# Mutating a minibinder against DNA topoisomerase IV

The target is DNA topoisomerase IV from Bacteroidota, possibly just one domain of it.

Target sequence: MKKLLILPLLLLLASCYNQERNCKDFKTGKFTFTQVIDSVQKTSTFERSENLQIETFEGKTDTASVRWVNDCECVLQKLNPKNMQEKKSISMRIVTTKKNTYTFEYSYVGEAKKEKGTVTKID

Starting binder: QSIVEKIRNIIKKRPTLPFPNALAFFLIKREIKEEAIEELEEEGDEEFEELSDEELDELIEKLMEELQ

A model of the two together, with the target as the first chain:
């Protein structure tokens, strides 16, 4: 009885692990972001390297540091912030991956409510 | 005072507006929406109660872009 319960639990853990194993494919490259929860009114493009992300959004360019805390989670912080709002770091976590696309959730660090988005790799 | 002006004032409390990136834009929009819901529901504003959630989102997005 105990051995039978342990085996199904271990299989569940392996299943969750497999869902996240493609996150490394999205560590670097060129990407397009779209809003998942809202309409597709807002898009941006960005290029991500090991420790930097350069984004074009509504005709303006922005650069942020990228720090991966594990394979699927990173923290973004704007370089040269102009005010206290811009100093706030954003945590993002890749939730699903499929081909060249991932979905993710994000928030300011320390906040419980998450927004959701979709990113497509284009290179 | 109209709901447009009330929401515009909520947005203006922020220190600056250009929004640095797409993620920050949507995070700030949610903060503004939550503050607007809290204030305008507490006041019992009839014009606000007639807005759908989608209409409120569109109004906030429009005002954020105007105030950049």
């Amino acid at each position: 009885m105990k051995k039978l319960l342990i085996l199904p639990l271990l299989l569940l853990l392996a299943s969750c692990y497999n869902q996240e194993r493609n996150c490394k494919d999205f560590k670097t490259g060129k990407f397009t972001f779209t809003q998942v929860i809202d309409s597709v009114q807002k898009t941006s493009t960005f290029e991500r390297s090991e420790n930097l992300q350069i984004e074009t959004f509504e005709g303006k360019t922005d650069t942020a540091s990228v720090r991966w805390v594990n394979d699927c989670e990173c923290v973004l912080q704007k370089l040269n912030p102009k005010n206290m709002q811009e100093k706030k770091s954003i945590s993002m976590r890749i939730v699903t991956t499929k081909k060249n696309t991932y979905t993710f959730e994000y928030s300011y660090v320390g906040e419980a409510k998450k927004e959701k988005g979709t990113v497509t790799k284009i290179d | 005072q109209s709901i447009v002006e009330k929401i515009r004032n909520i947005i203006k409390k922020r220190p600056t507006l250009p929004f640095p990136n797409a993620l920050a834009f949507f995070l700030i929009k949610r903060e503004i929406k939550e503050e607007a819901i809290e204030e305008l529901e507490e006041e019992g504003d009839e014009e606000f109660e007639e807005l759908s959630d989608e209409e409120l989102d569109e109004l906030i997005e429009k005002l954020m872009e105007e105030l950049q």

All structures and binding outcomes here are computed predictions, and none has been checked by experiment.

## Helix 2 and the target's aromatic surface

Binder L23, in helix 2, nestles among target F33, I90, F104 and Y106. What does the mutation L23E do?

Result: It is predicted to diminish binding sharply, and the binder can no longer be placed reliably. Burying a negative charge among hydrophobic side chains is the likely cost. The starting design remains the current lead.

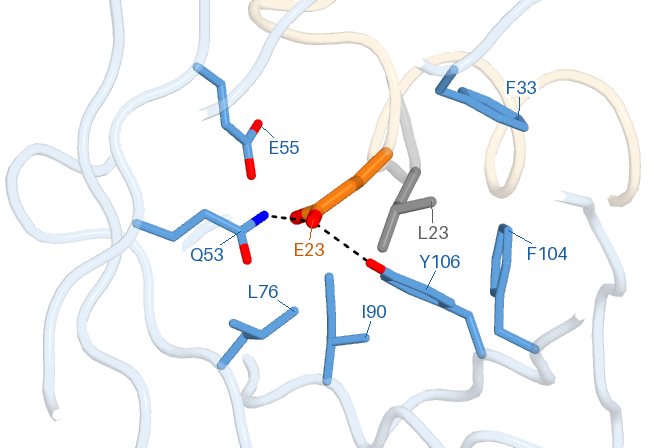
L23E near target F33, I90, F104 and Y106, with the old side chain gray, the new one orange and target residues blue. In every panel, a dashed line is a polar contact in that particular model; the text follows the consensus of the predictions, so the two can differ.

Binder A22 touches target F33 and F57 and makes a backbone hydrogen bond to E55. Binder F25 lies against target K42 and F57, while R30 hydrogen-bonds to the target's K113 backbone and forms a salt bridge with E115. How do A22M, F25P and R30H fare together?

Result: The trio is predicted to diminish binding greatly, leaving no dependable bound structure. Methionine may crowd the site, proline may disrupt the helix, and histidine may lose the salt bridge.

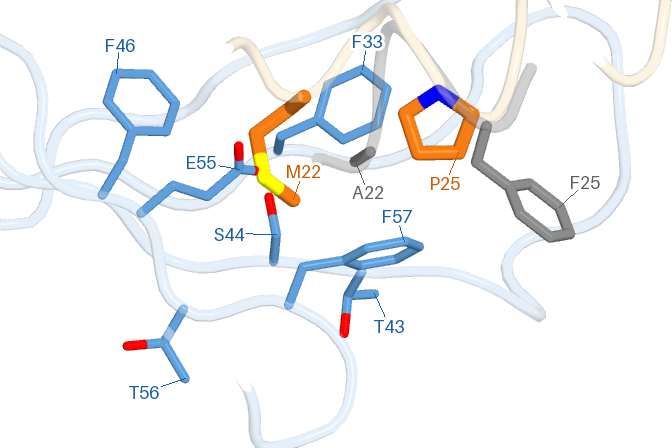
A22M and F25P laid onto the earlier design's pose, beside target F33, E55 and F57.

Binder F26 rests against target F33, Q35 and K42. What if F26Y is combined with L23E in the hydrophobic cluster and R30E at the salt bridge to target E115?

Result: This variant is predicted to diminish binding severely, and its placement is uncertain. L23E was damaging enough alone to account for that.

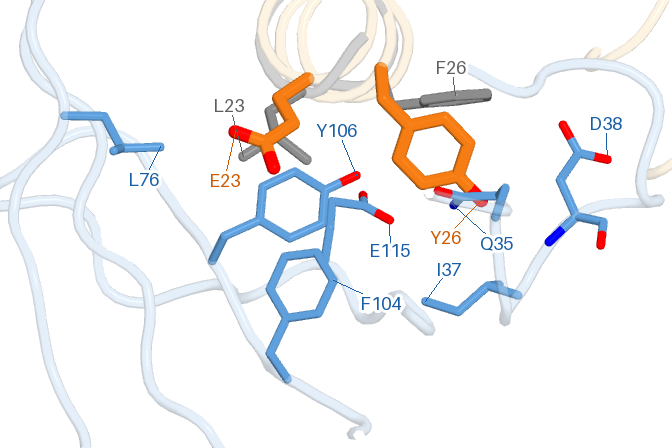
L23E and F26Y overlaid on the earlier design's pose, with target Q35, I37, F104 and Y106.

Binder L27 contacts target I90, Y106, S107 and Y108, and binder E34 pairs with target K113. What follows from L27F and E34K, plus F26I beside target F33?

Result: Together they are predicted to diminish binding steeply, with no trustworthy complex. The hydrophobic swaps may fit poorly and the lysine may repel target K113, but these effects cannot be separated.

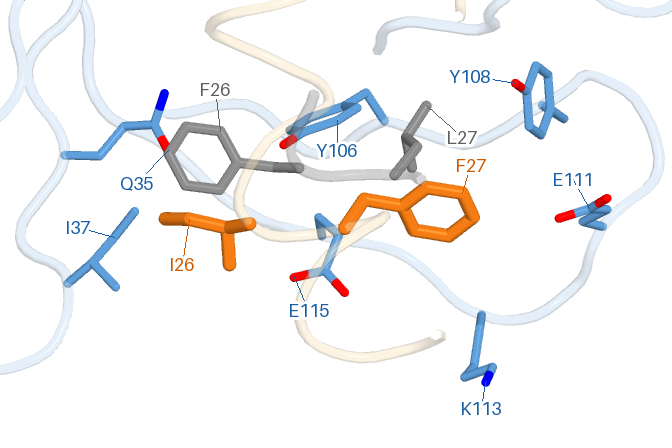
L27F and F26I near target Q35, I37, Y106 and Y108.

What about F26Y alone, adding a hydroxyl to the ring that meets target F33, Q35 and K42?

Result: Predicted binding is about the same, so the current lead stays. Tyrosine keeps those contacts and also reaches target I37, suggesting there is room for the hydroxyl.

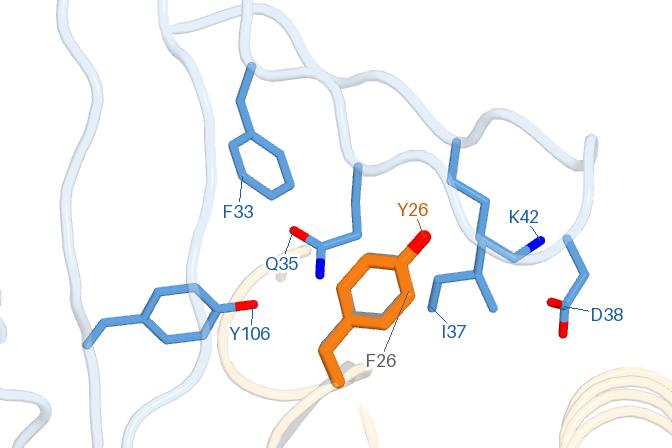
F26Y among target F33, Q35, I37 and K42.

## Where the binder's loop meets helix 2

In the binder's loop, P20 leans on target K78, and N21 only grazes target E55, F57, D62 and I90. What happens with P20K and N21D, plus L27K at the contact with target Y106 and Y108?

Result: The set is predicted to diminish binding greatly, and no reliable arrangement emerges. Charging the hydrophobic position 27 is a plausible cause, though either loop mutation could contribute.

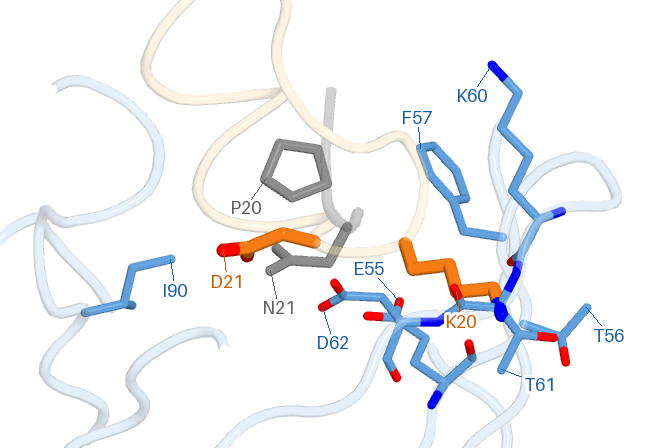
P20K and N21D laid onto the earlier design's pose, near target E55, F57, K60 and D62.

How does the binder respond to P20L beside target K78 and L27H beside target I90, Y106 and Y108?

Result: This pair is also predicted to diminish binding sharply, leaving the binder's position unresolved. Polar histidine may be a poor substitute for leucine, although P20L is not tested separately.

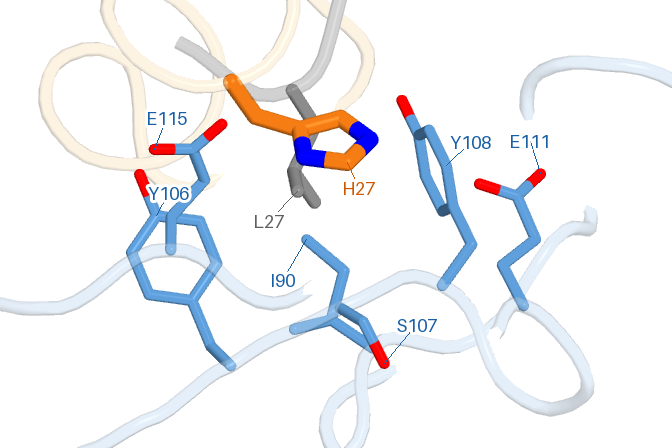
L27H with target I90, Y106, S107 and Y108.

Binder T16 hydrogen-bonds to target N83. What comes of T16N, together with P20F next to target K78 and F26Y next to target F33?

Result: Binding is predicted to hold roughly steady, and the mutations are not kept. Binder N16 loses the hydrogen bond, F20 adds target D62, and Y26 keeps the old ring's partners. Binder N21 also settles against target E55, and R30 pairs with target E111. Gains and losses may cancel.

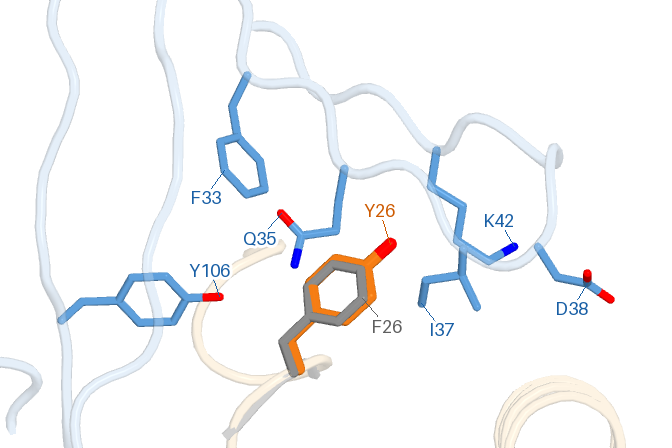
F26Y beside target F33, Q35 and K42.

What does L23W do, placing a larger hydrophobic side chain where leucine meets target F33, I90, F104 and Y106?

Result: Tryptophan is predicted to diminish binding greatly. It reaches target L76 and hydrogen-bonds to E55 but loses F104, and binder A22 gives up its backbone bond to target E55. The bulky ring probably shifts how the helix sits, so new contacts need not mean a better fit.

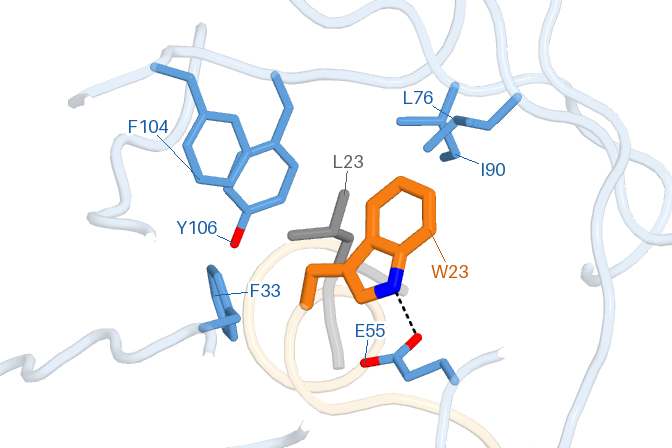
L23W among target F33, E55, L76, F104 and Y106.

Binder A22 sits against target F33 and F57, its backbone bonded to E55. How does A22E fare?

Result: It is predicted to diminish binding severely, with no credible bound position. Glutamate is probably too large and too charged for a spot between aromatic rings and another acid.

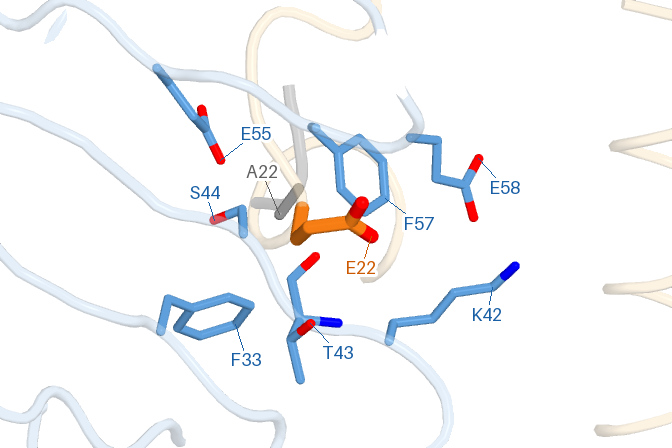
A22E overlaid on the earlier design's pose, near target F33, E55 and F57.

Binder P18 only brushes target K60 and E86, while P20 contacts target K78. What if both prolines are replaced, through P18G and P20Y?

Result: The pair is predicted to boost binding, and this variant becomes the current lead. Binder Y20 lies against target D62, K78 and E86, while G18 makes only glancing contact. Binder R14 gains a hydrogen bond to target Q85, and binder F19 and N21 meet target F57 and E55, respectively. A more flexible loop carrying a broad ring may settle better, but neither mutation can be credited alone.

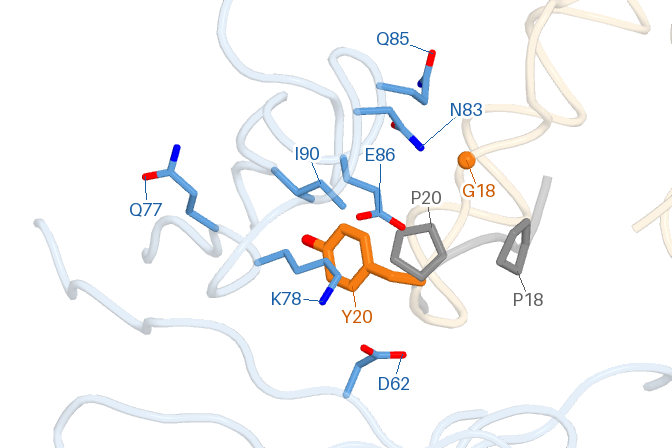
P20Y and P18G with target D62, K78, Q85 and E86.

## Helix 4 and the surface around target D38

In helix 4, binder D57 lies near the like-charged target D38. Binder E65 forms a salt bridge with target K42 but also sits near target E58. What do D57G and E65L do alongside F26Y, at the ring touching target F33, Q35 and K42?

Result: They are predicted to boost binding, and all three join the current lead. Binder G57 hardly contacts target D38, L65 rests against target E58, and Y26 adds target I37, although binder F25 loses target K42. Since F26Y alone made little difference earlier, relief of charge repulsion is a likely explanation.

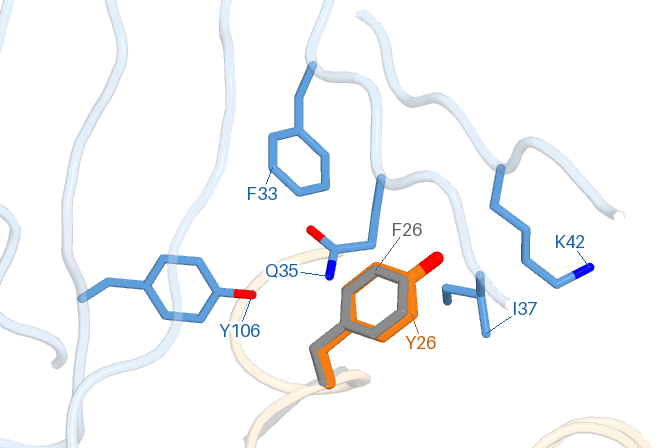
F26Y surrounded by target F33, Q35, I37 and K42.

Binder E61 likewise has a salt bridge to target K42 and an acidic neighbour, target D38. What is the effect of E61A?

Result: Alanine is predicted to boost binding and is carried into the current lead. It fits against target V40, binder F25 regains target K42, and binder Y26 hydrogen-bonds to the backbones of target Q35 and V40. Less repulsion and a closer fit seem to outweigh the lost salt bridge.

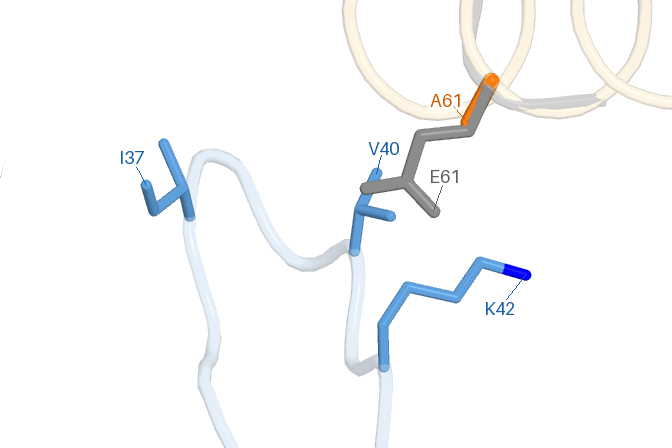
E61A near target I37, V40 and K42.

## The flanks of helix 2 and the adjoining loop

Binder A24 only skims target I90 and Y108, whereas R30 bonds to target K113 and E115. How do A24Y and R30E compare with the current lead?

Result: They are predicted to diminish binding sharply. Binder Y24 gains contacts, including hydrogen bonds to the backbones of target K78 and K88, but E30 now faces a like charge in target E115. Binder T16 and F19 also lose target N83 and F57. Charge reversal, displacement of the loop by tyrosine, or both could be responsible.

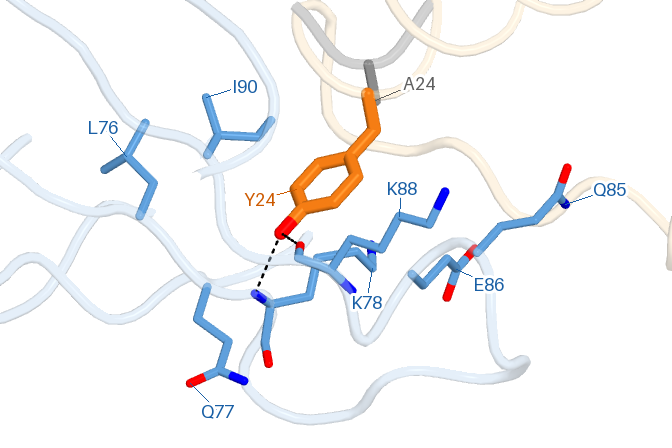
A24Y among target K78, E86, K88 and I90.

Binder L17 lightly touches target Q85, and Y20 lies against target D62 and K78. What happens when L17G and Y20K accompany R30E at the salt bridge to target E115?

Result: This variant is predicted to diminish binding and is set aside. Binder K20 keeps target D62 but loses K78, the loop's contacts with target N83 rearrange, and binder F19 leaves target F57. Binder E30 sits near target D38 and E115, so repulsion probably contributes.

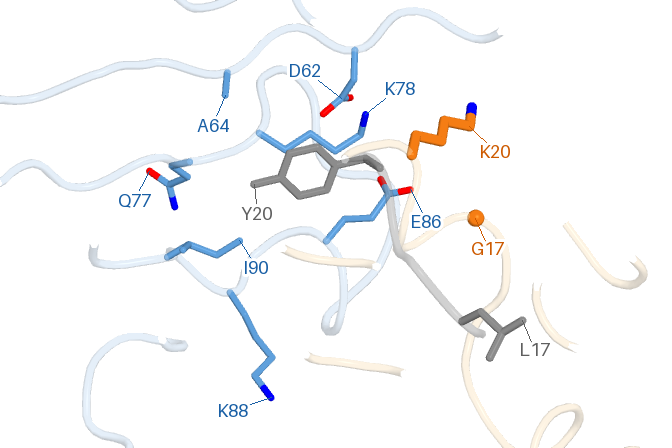
Y20K and L17G near target D62, K78 and E86.

What does L27F do by itself, where leucine spans target I90, Y106, S107 and Y108?

Result: Phenylalanine is predicted to diminish binding greatly. It keeps target S107 and Y108 and reaches E111, but loses I90 and Y106. The ring apparently cannot sit where the branched leucine does, so hydrophobicity alone seems insufficient.

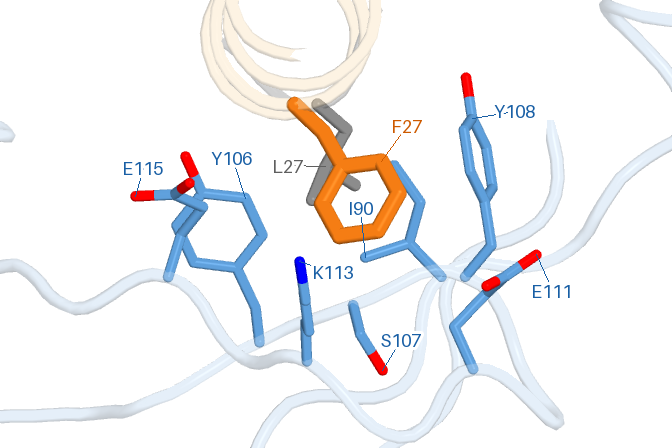
L27F with target I90, Y106, Y108 and E111.

Binder D53, in helix 4, is another acid near target D38. How does D53L fare with A22F, at the alanine tucked against target F33 and F57?

Result: The combination is predicted to diminish binding steeply. Binder L53 makes no lasting contact, while F22 adds target K42 and S44 but loses the backbone bond to E55. The binder's loop loses its hydrogen bonds to target N83 and Q85 and its contact with D62. Crowding at position 22 would fit the other variants there, though D53L's share is unknown.

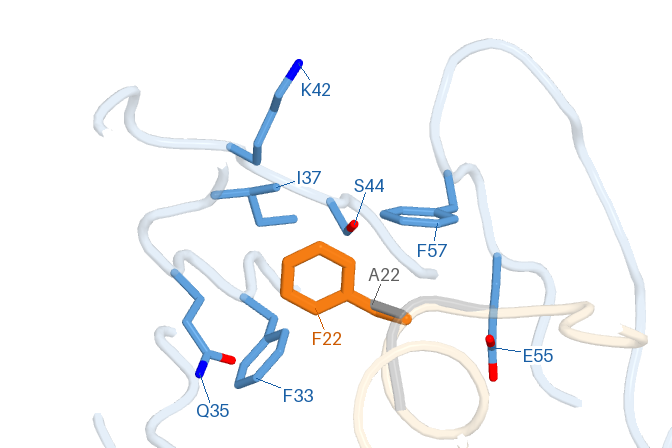
A22F among target F33, K42, S44, E55 and F57.

Binder R14 hydrogen-bonds to target Q85, and binder F19 leans on target F57. What do R14S and F19I change?

Result: Predicted binding is essentially unchanged, and the current lead stands. Binder S14 has no stable partner, I19 only grazes target F57, and T16 loses its hydrogen bond to target N83. The lost contacts do not explain the even outcome, and may simply contribute little.

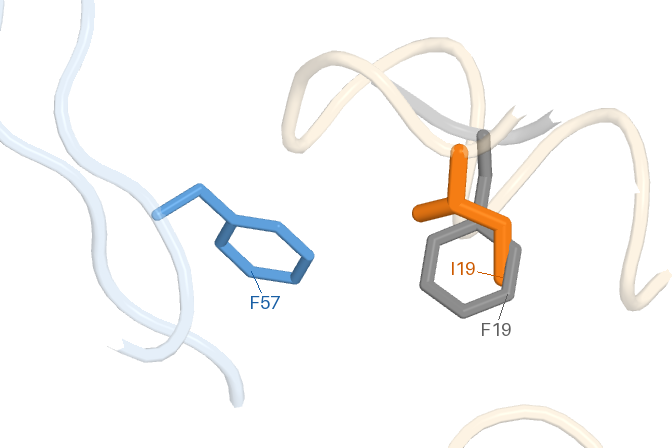
F19I beside target F57.

## The whole interface

The best design carries P18G, P20Y, F26Y, D57G, E61A and E65L. Together, these mutations are predicted to boost binding greatly over the start, and the modelled interface is a confident one.

Final binder: QSIVEKIRNIIKKRPTLGFYNALAFYLIKREIKEEAIEELEEEGDEEFEELSDEELGELIAKLMLELQ

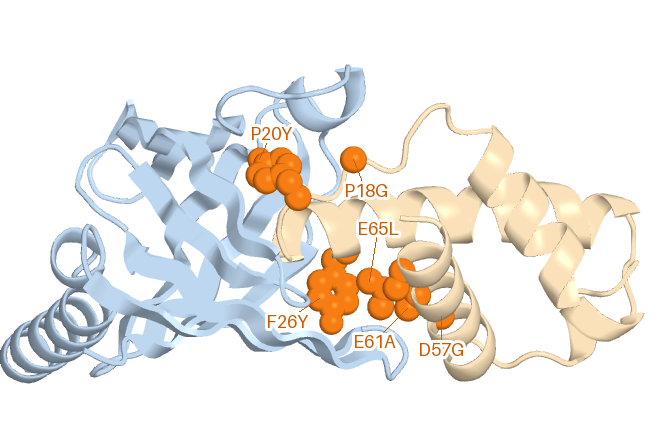
The final complex, with the target pale blue, the binder pale orange and side chains that differ from the start as orange spheres.

The predictions favor a closely fitted helix 2 at the heart of the interface. Binder position 22 suits a small alanine against target F33 and F57, with its backbone bonded to E55. Leucine is preferred at binder position 23, among target F33, I90, F104 and Y106, and at 27, against target I90, Y106 and Y108. Position 26 accepts phenylalanine or tyrosine, the latter able to hydrogen-bond to the target's backbone. Arginine appears to suit position 30, opposite target E115, although it was only replaced alongside other mutations.

Around that core, the predictions favor glycine at binder position 18 paired with tyrosine at 20, while positions 14 and 19 look more tolerant. On helix 4 they favor uncharged residues facing the target's D38, V40 and E58: glycine at 57, alanine at 61 and leucine at 65, even at the cost of salt bridges to target K42. They argue against charged or bulkier side chains at binder positions 22, 23 and 27, and against placing acids opposite the target's own acidic residues.